The starting design is a 121-residue nanobody (VHH) modelled against a family 2 glycosyl transferase from Sphingobacteriaceae, where it sits across a helix, a neighbouring strand and the loop between them. Structures and outcomes here are all computed, so each change in binding is a prediction and not a measurement.

Target sequence: MTAIKISIITVCYNAGATIERCIQSVVNQQHPGLEYIVIDGGSTDHTLPIINKYRQYITRFISEPDGGIYQAINKGLELATGDVIGILNADDQFAAGDILKQVGNAFVTQHCDVVYGDIDFVNADGRVTRRWRSGGYRHGAFNRGWMPPHPSFYALKKLYDNFGPYSNNYGTAADYELMLRFIHTHQSSVYYLPRVMVCMQIGGASNGNLKKRILAWKNDYRAMKTHGILWPALVLIIKPLRKLKQYLS

Starting nanobody: QVQLVESGGGMVQPGGSLRLSCAASGFTISSYFMHWVRRAPGKGPEWVSTIFSKSGLTSYADSVEGRFTISRDNAKNTLYLQMNSLKPEDTALYYCAKSRLYPGGEPSGYWGQGTQVTVSS

Modelled complex:
């Protein structure tokens, strides 16, 4: 029996400090059905020499100026031929050596359209400072401010083919909008894998100024309205409040 | 072997329009991500727009969105950039580019010579 084919898309731009451990965590999965796609936004630091060291493990590689992270992800989606799509950004790494094995097994055994799990946020010392423990999905969870962690989000490629790629209309909320569209609007079947799948490195970007936070909230609200969230103003308040518990562990 | 020839540039007043063309030979443009990139005087290259190979999905830099439109004619193997509501800030040498699989070398082997667009009163 052949292993399920999983396309992993890594997007990067001037990621010389982190890209090597990101790539190593993908290669160390040793998944027989791996298609590894790397999309670089025209890096000018040591990112490209580092990527070139791992060329034999990279199925498709593009380096060129781009319009940002979601355009880069959509380039990867266009190239992908796997049964399942996963995204691992250049600042992140898989939490263990068997993550793709467990994701693949879940798709085969659960007959689901989407698999998601948990993530840890780590500081420069490697210490976990935030824990996102997602829990199982219940119909309507998005109406209660729930969302899965995007780094853990794996979906059948056919969902992207049928329901579309990441939208350019939602800024930094494009990941939220996509998961809302696939799970809430289109009612794709989901399976919760109760594993920490990804370690995310904490960066200053998450502490953007108030203006950027207001824009992100506006984009979340627009996504909620578009997809029929019952009380979008209330959910806009609840969604960030649900994230406070990530800091309590 | 691979050649990209840009044309359609010129001088235009602010608010005017131009249509750039990029004739491609040596490859089929619908098989690749195709881009417009510009270089203003004294500045490095700036990505302007992309059209995706399979889906035809288009995207634009914030500075040009709503004003510029990328398109292609697969029968003529030609890429286009319709530029409307031009501003002095759009003054640049505009290049057509084919996506590259390998980093390391300057992607100029997949760039045309460019066509000059000048927006001034």
């Amino acid at each position: 029996m052949t292993a399920i084919k999983i396309s992993i898309i890594t997007v990067c731009y001037n990621a010389g400090a982190t890209i090597e451990r990101c790539i190593q965590s993908v290669v160390n999965q040793q998944h027989p059905g791996l298609e590894y796609i790397v999309i670089d936004g025209g890096s000018t630091d040591h990112t490209l020499p580092i990527i070139n060291k791992y060329r034999q493990y990279i199925t498709r590689f593009i380096s060129e100026p781009d319009g940002g992270i979601y355009q880069a992800i959509n380039k990867g989606l266009e190239l992908a031929t796997g049964d399942v799509i996963g995204i691992l950004n250049a600042d992140d790494q898989f939490a263990a050596g068997d993550i793709l094995k467990q994701v693949g097994n879940a798709f085969v055994t659960q007959h689901c359209d989407v698999v998601y799990g948990d993530i840890d946020f780590v500081n420069a010392d490697g210490r976990v400072t935030r824990r996102w423990r997602s829990g199982g999905y219940r119909h309507g969870a998005f109406n209660r401010g729930w969302m899965p962690p995007h780094p853990s989000f794996y979906a059948l490629k056919k969902l992207y083919d049928n329901f579309g790629p990441y939208s350019n209309n939602y800024g930094t909320a494009a990941d939220y909008e996509l998961m809302l569209r696939f799970i809430h609007t289109h009612q794709s079947s989901v399976y919760y894998l109760p594993r920490v799948m990804v370690c995310m490195q904490i960066g200053g970007a998450s502490n953007g100024n108030l203006k950027k936070r207001i824009l992100a909230w506006k984009n979340d609200y627009r996504a909620m309205k578009t997809h029929g969230i019952l009380w979008p103003a209330l959910v806009l308040i609840i969604k960030p409040l649900r994230k406070l518990k990530q800091y309590l562990s | 072997q691979v050649q990209l020839v840009e044309s359609g540039g010129g001088m235009v007043q602010p608010g005017g329009s131009l249509r750039l063309s990029c004739a491609a030979s040596g490859f089929t443009i619908s098989s690749y991500f195709m881009h417009w990139v510009r270089r203003a005087p004294g500045k490095g290259p700036e990505w302007v727009s992309t059209i995706f190979s399979k889906s035809g999905l288009t995207s634009y830099a914030d500075s040009v969105e709503g004003r510029f439109t990328i398109s292609r004619d697969n029968a003529k193997n030609t890429l286009y950039l319709q530029m409307n509501s031009l501003k002095p800030e759009d003054t640049a040498l505009y290049y057509c580019a084919k996506s590259r699989l390998y980093p390391g070398g300057e992607p100029s082997g997949y760039w045309g010579q460019g066509t000059q667009v000048t927006v001034s009163s």

Residues are numbered sequentially along each chain, not by an antibody scheme. In the binder's CDR1, Phe33 rests against target Ile62, Lys75, Glu78 and Leu79, while His35 hydrogen-bonds to target Glu64. In CDR2, Thr50 and Ser59 hydrogen-bond to target Gln71, Phe52 lies along the helix, and Lys54 and Ser55 hold target Glu78. Framework Trp47 covers the target loop from Pro65 to Gly67, and Pro103 in CDR3 meets target Phe61.

The first variant is Lys54Arg/Ser59Arg. Binder Lys54 makes a backbone hydrogen bond to target Glu78 and lies near the like-charged target Lys157, while Ser59 bonds to target Gln71. The predicted effect is strongly negative, and the nanobody can no longer be placed with confidence. Arginine may be too bulky at 59, and it keeps the positive charge at 54, but the two replacements cannot be judged separately.

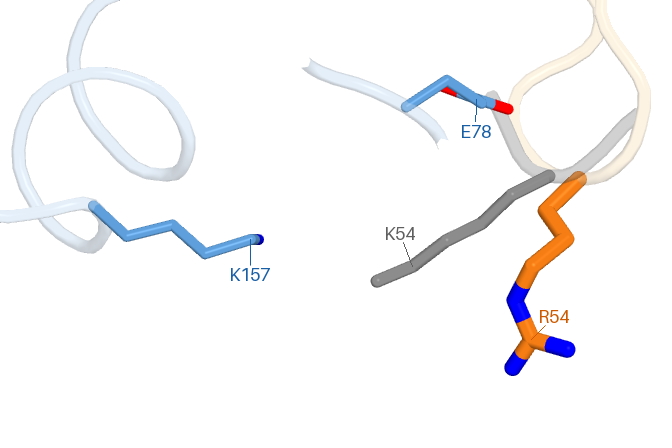
Lys54Arg laid onto the earlier pose near target Glu78 and Lys157, with the old side chain gray, the new one orange and target residues blue. These views use one predicted model apiece and draw its polar contacts as dashes; the text goes by what most predictions agree on, which may be fewer bonds.

Ser53Pro changes a CDR2 serine that only grazes target Glu78. Against the starting design, still the current lead, the predicted effect is negative by a wide margin. No reliable pose emerges. Proline removes a hydroxyl and restricts the backbone, which may matter in this particular sequence, though so slight a contact does not explain the loss.

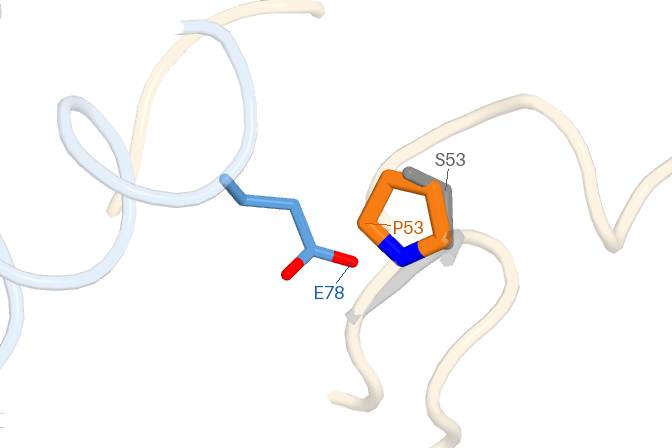
Ser53Pro laid onto the earlier pose beside target Glu78.

Ser55Asn replaces a binder residue that hydrogen-bonds to target Glu78 through both backbone and side chain. This has a large negative predicted effect and leaves the binding mode uncertain. Asparagine can also donate hydrogen bonds, but its longer amide probably cannot reproduce the close fit of serine around the carboxylate.

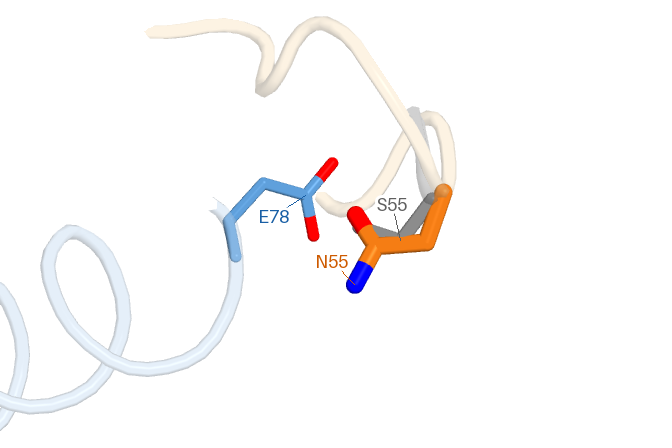
Ser55Asn superimposed on the earlier pose, with target Glu78.

In Tyr32Ser/Ser53Gly, the CDR1 tyrosine being replaced has no steady target contact, and the CDR2 serine only brushes target Glu78. The predicted effect is sharply negative, with no dependable placement on the target. Lost contacts explain little here. Removing an aromatic ring or adding a flexible glycine might loosen the loops that present the contacting residues.

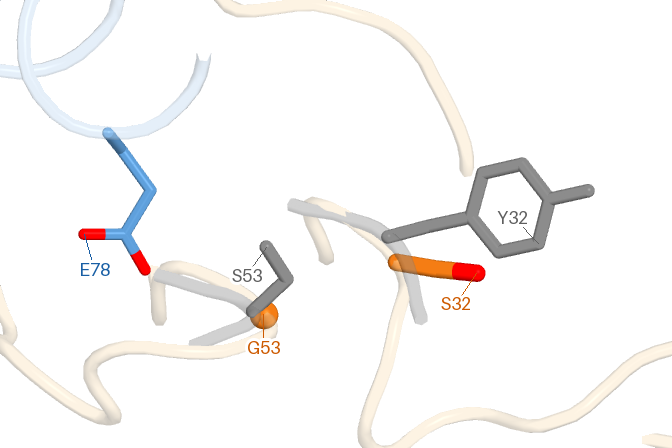
Tyr32Ser/Ser53Gly laid onto the earlier pose, with target Glu78.

Pro103Ile alters the CDR3 residue lying against target Phe61. Its predicted effect is also strongly negative, and the complex is poorly defined. A larger hydrophobic group might seem suited to a phenylalanine neighbour, but the branched isoleucine may crowd this spot or redirect the loop.

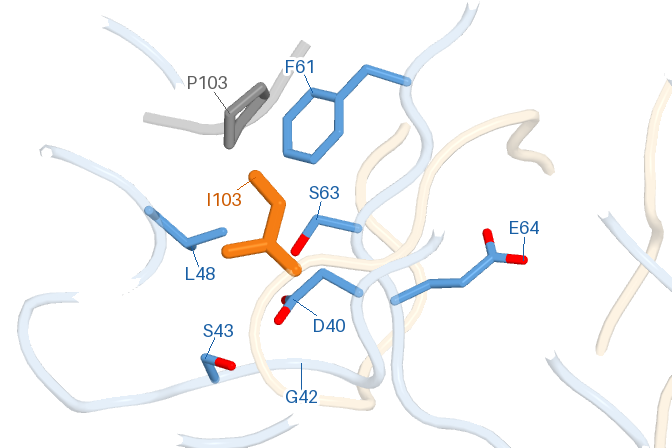
Pro103Ile on the earlier pose, with target residues including Phe61, Ser63 and Glu64.

Arg100Gln replaces a CDR3 arginine that skims the target from Phe61 to Glu64. The predicted effect is positive, and this variant becomes the current lead. Gln100 itself makes only glancing contact with target Phe61, Ile62 and Glu64. Elsewhere, binder Ser53 gains a hydrogen bond to target Glu78, and binder Lys54 is no longer close to target Lys157. The local contacts do not explain the gain, but a smaller, neutral residue may let the whole nanobody settle a little differently.

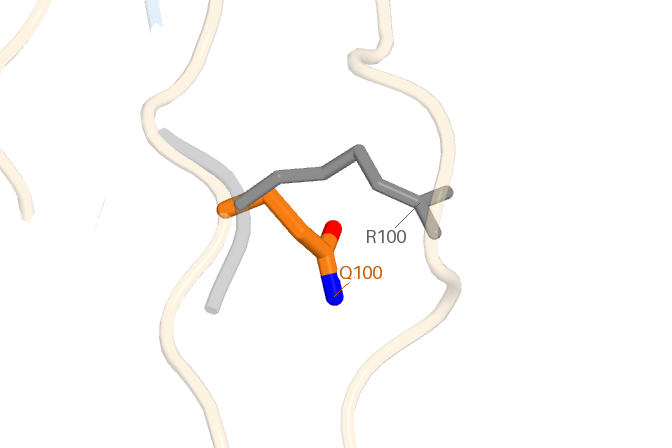
Arg100Gln, with no target residue near enough to be drawn.

With Gln100 carried forward, Phe33Lys replaces the binder ring nestled among target Ile62, Lys75, Glu78 and Leu79. The predicted effect is heavily negative, and no convincing pose remains. Although lysine could in principle pair with Glu78, it probably covers the two hydrophobic residues poorly and brings a like charge toward Lys75.

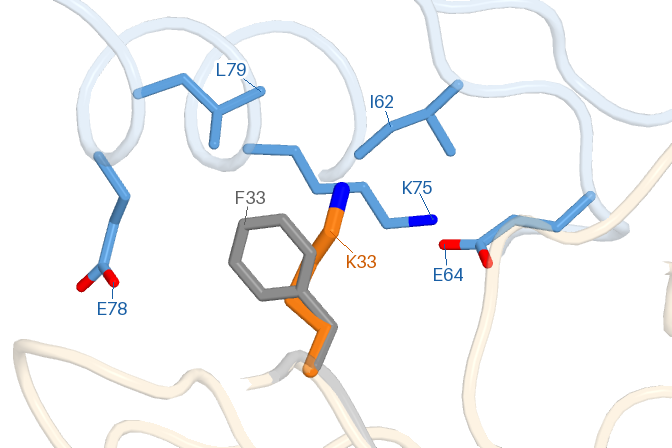
Phe33Lys on the earlier pose, among target Ile62, Glu64, Lys75, Glu78 and Leu79.

Phe33Tyr keeps the ring that fills this same patch and adds only a hydroxyl. Again the predicted effect is strongly negative, with the nanobody's position unresolved. Together with the lysine result, this suggests a snug, nonpolar site with little room for a polar tip.

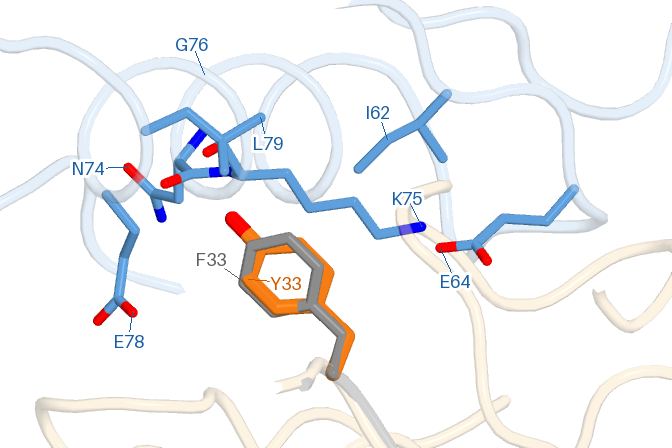
Phe33Tyr on the earlier pose, with target residues including Ile62, Lys75, Glu78 and Leu79.

Phe33Tyr/Ser59Asp combines that tyrosine with a replacement of the binder serine bonded to target Gln71. Relative to the current lead, the pair has a large negative predicted effect and yields no trustworthy complex. Tyrosine alone already does this, so the variant shows only that Asp59 fails to rescue it.

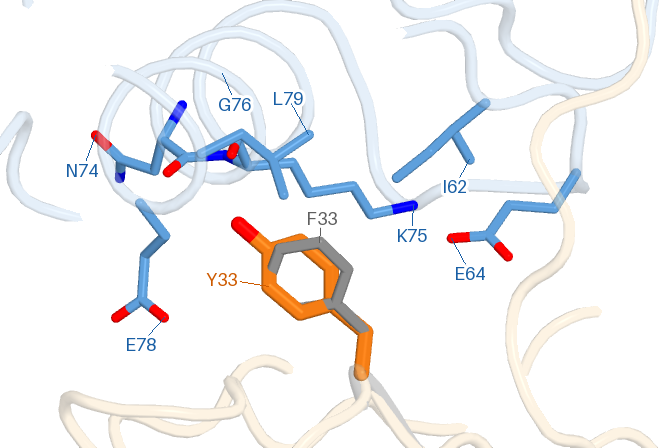
Phe33Tyr from the double variant, laid onto the earlier pose near target Ile62, Lys75, Glu78 and Leu79.

Next is Thr58Ala/Tyr102His. Binder Thr58 lightly touches target Asn168, whereas Tyr102 in CDR3 leans on target Arg55 and Phe61 and shares a backbone-to-backbone hydrogen bond with Phe61. The predicted effect is negative, though a pose survives. Ala58 keeps the faint contact with Asn168, but His102 only grazes Arg55 and Phe61, and the backbone bond is gone. The contacts suggest that the smaller ring holds CDR3 less well against the strand, although a contribution from Ala58 cannot be excluded.

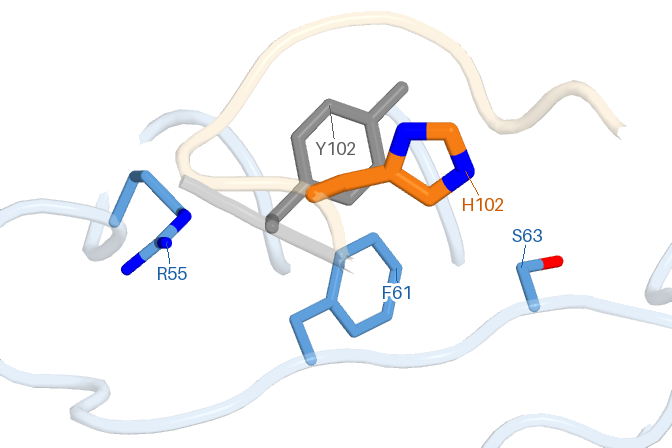
Tyr102His beside target Arg55, Phe61 and Ser63.

Ser99Glu/Gln100Arg changes a CDR3 serine that hydrogen-bonds to target Glu64, and restores arginine in place of the lightly touching glutamine. The predicted effect is severely negative, and the pose becomes unreliable. This sequence differs from the starting design only by Glu99, which implicates the glutamate. It probably sets one negative charge against another at Glu64.

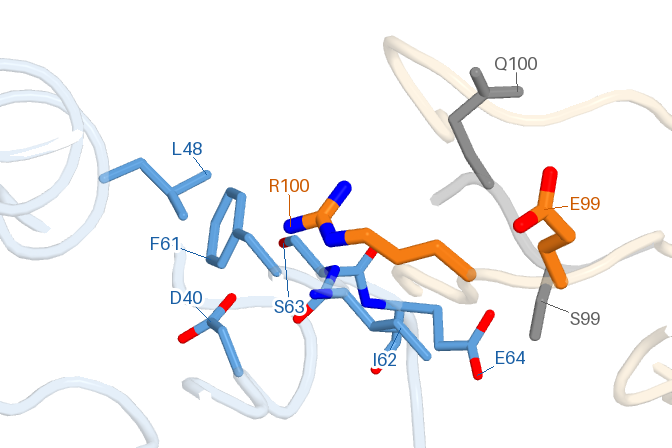
Ser99Glu/Gln100Arg on the earlier pose, with target residues including Phe61, Ile62, Ser63 and Glu64.

His35Arg/Leu57His replaces the binder histidine that rests on and bonds to target Glu64, along with a CDR2 leucine at the fringe of target Asn74 and Pro165. A large negative predicted effect follows, without a credible binding mode. Arginine complements glutamate in charge but may be too long for this space. The share due to His57 is unknown.

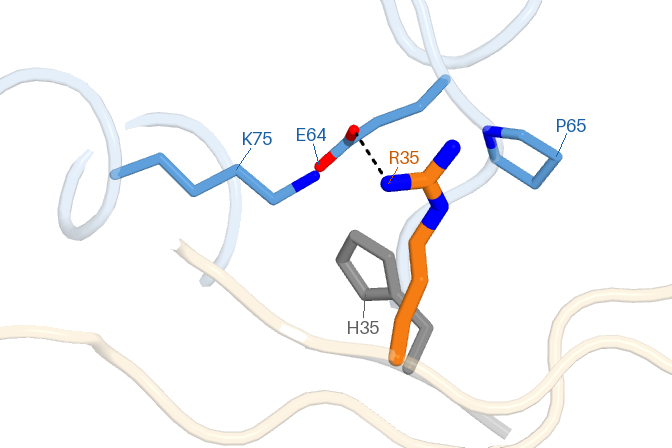
His35Arg with target Glu64, Pro65 and Lys75.

Ser99Gly removes the binder side chain that bonds to target Glu64. On its own, it has a strongly negative predicted effect, and the nanobody finds no settled position. Loss of the hydroxyl is a likely cause, perhaps with added flexibility at the base of CDR3. Both replacements at 99 are consistent with a need for a small hydrogen-bond donor.

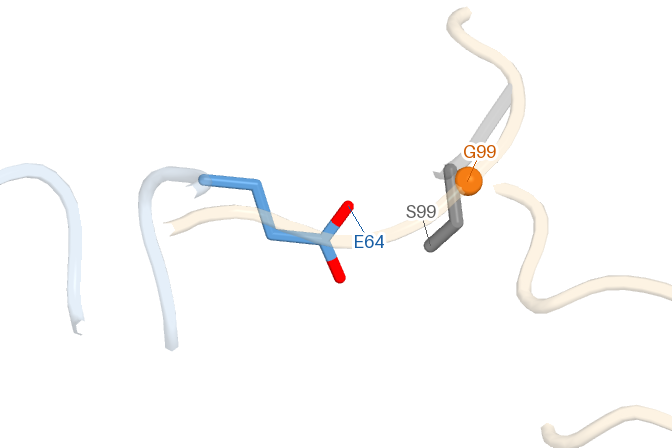
Ser99Gly laid onto the earlier pose beside target Glu64.

His35Lys/Lys54Glu changes one binder partner of target Glu64 and one of target Glu78. In the current lead, Lys54 bonds to Glu78 through its own backbone and also reaches that residue's backbone. The predicted effect is negative and large, with no well-defined complex. Lysine may lack the shape of histidine at 35, or Glu54 may be repelled by target Glu78, and the pair does not distinguish these possibilities.

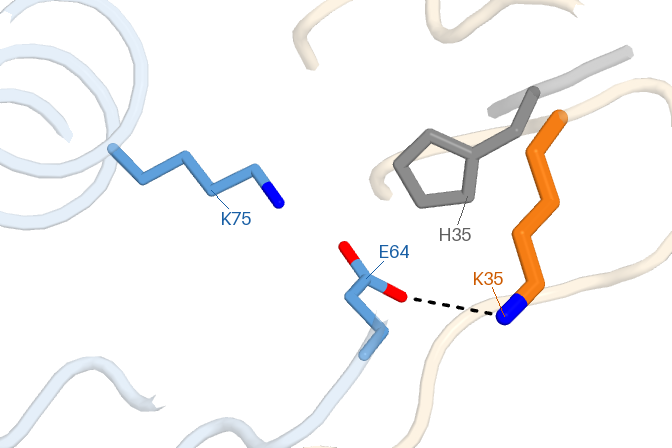
His35Lys with target Glu64 and Lys75.

Ser53Pro/Pro103Asp alters both CDR2 and CDR3. In the current lead, Ser53 hydrogen-bonds to target Glu78, and Pro103 has only a faint contact with target Thr59. The predicted effect is positive, and both replacements are kept. Pro53 now lies against Glu78, and Asp103 forms a salt bridge with target Arg60. The new charge pair plausibly helps, and proline may steady CDR2, but neither can be credited alone. Ser53Pro was strongly unfavorable in the starting design, so its effect appears to depend on Gln100, Asp103 or both.

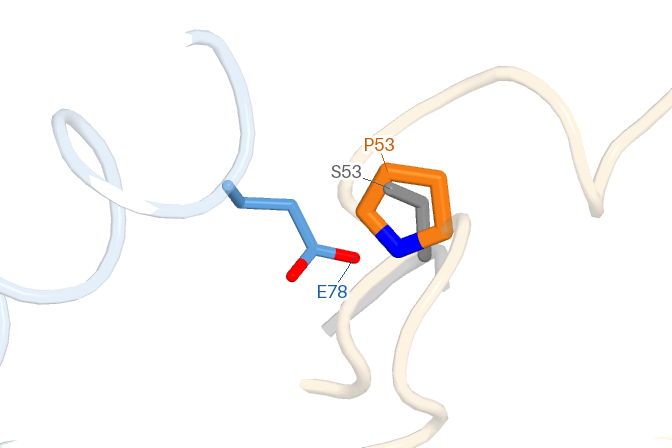
Ser53Pro against target Glu78.

The best design overall is therefore Ser53Pro/Arg100Gln/Pro103Asp. The combined predicted effect relative to the start is strongly positive, and the modelled interface is moderately confident.

Final nanobody: QVQLVESGGGMVQPGGSLRLSCAASGFTISSYFMHWVRRAPGKGPEWVSTIFPKSGLTSYADSVEGRFTISRDNAKNTLYLQMNSLKPEDTALYYCAKSQLYDGGEPSGYWGQGTQVTVSS

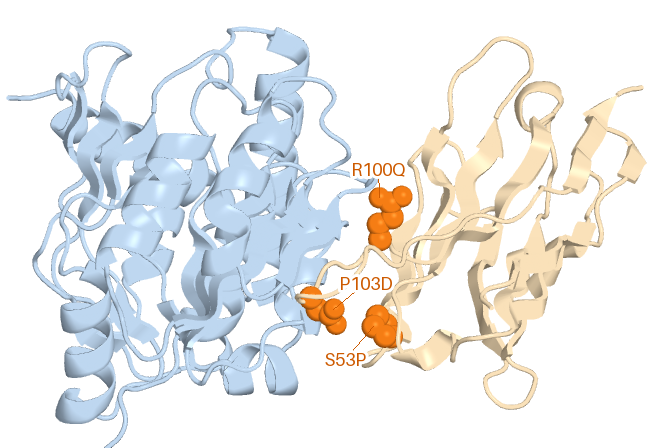
The final complex, with the target pale blue, the binder pale orange and the changed side chains Pro53, Gln100 and Asp103 as orange spheres.

For this target, the predictions favor aromatic packing combined with compact hydrogen-bonding side chains. Binder position 33 prefers phenylalanine over target Ile62 and Leu79, while Phe52 and Trp47, neither of them varied, cover the helix and loop. Target Glu64 is best met by binder His35 and Ser99, target Glu78 by Ser55 and the CDR2 backbone, and target Gln71 by Thr50 and Ser59. In CDR3, the favored arrangement has neutral glutamine at 100, Leu101 against target Ile62 and Leu79, tyrosine at 102 along target Phe61, and aspartate at 103 facing target Arg60, accompanied by proline at 53.

The predictions argue against a charged or hydroxyl-tipped residue at binder position 33, asparagine at 55, glycine or glutamate at 99, isoleucine at 103, and proline at 53 as a lone change to the start. Long basic side chains at 35 or 59 and histidine at 102 also look unpromising, though they appear only in paired replacements. Around the target's two contacted glutamates, preserving short, well-placed hydrogen bonds seems to count for more than adding opposite charge.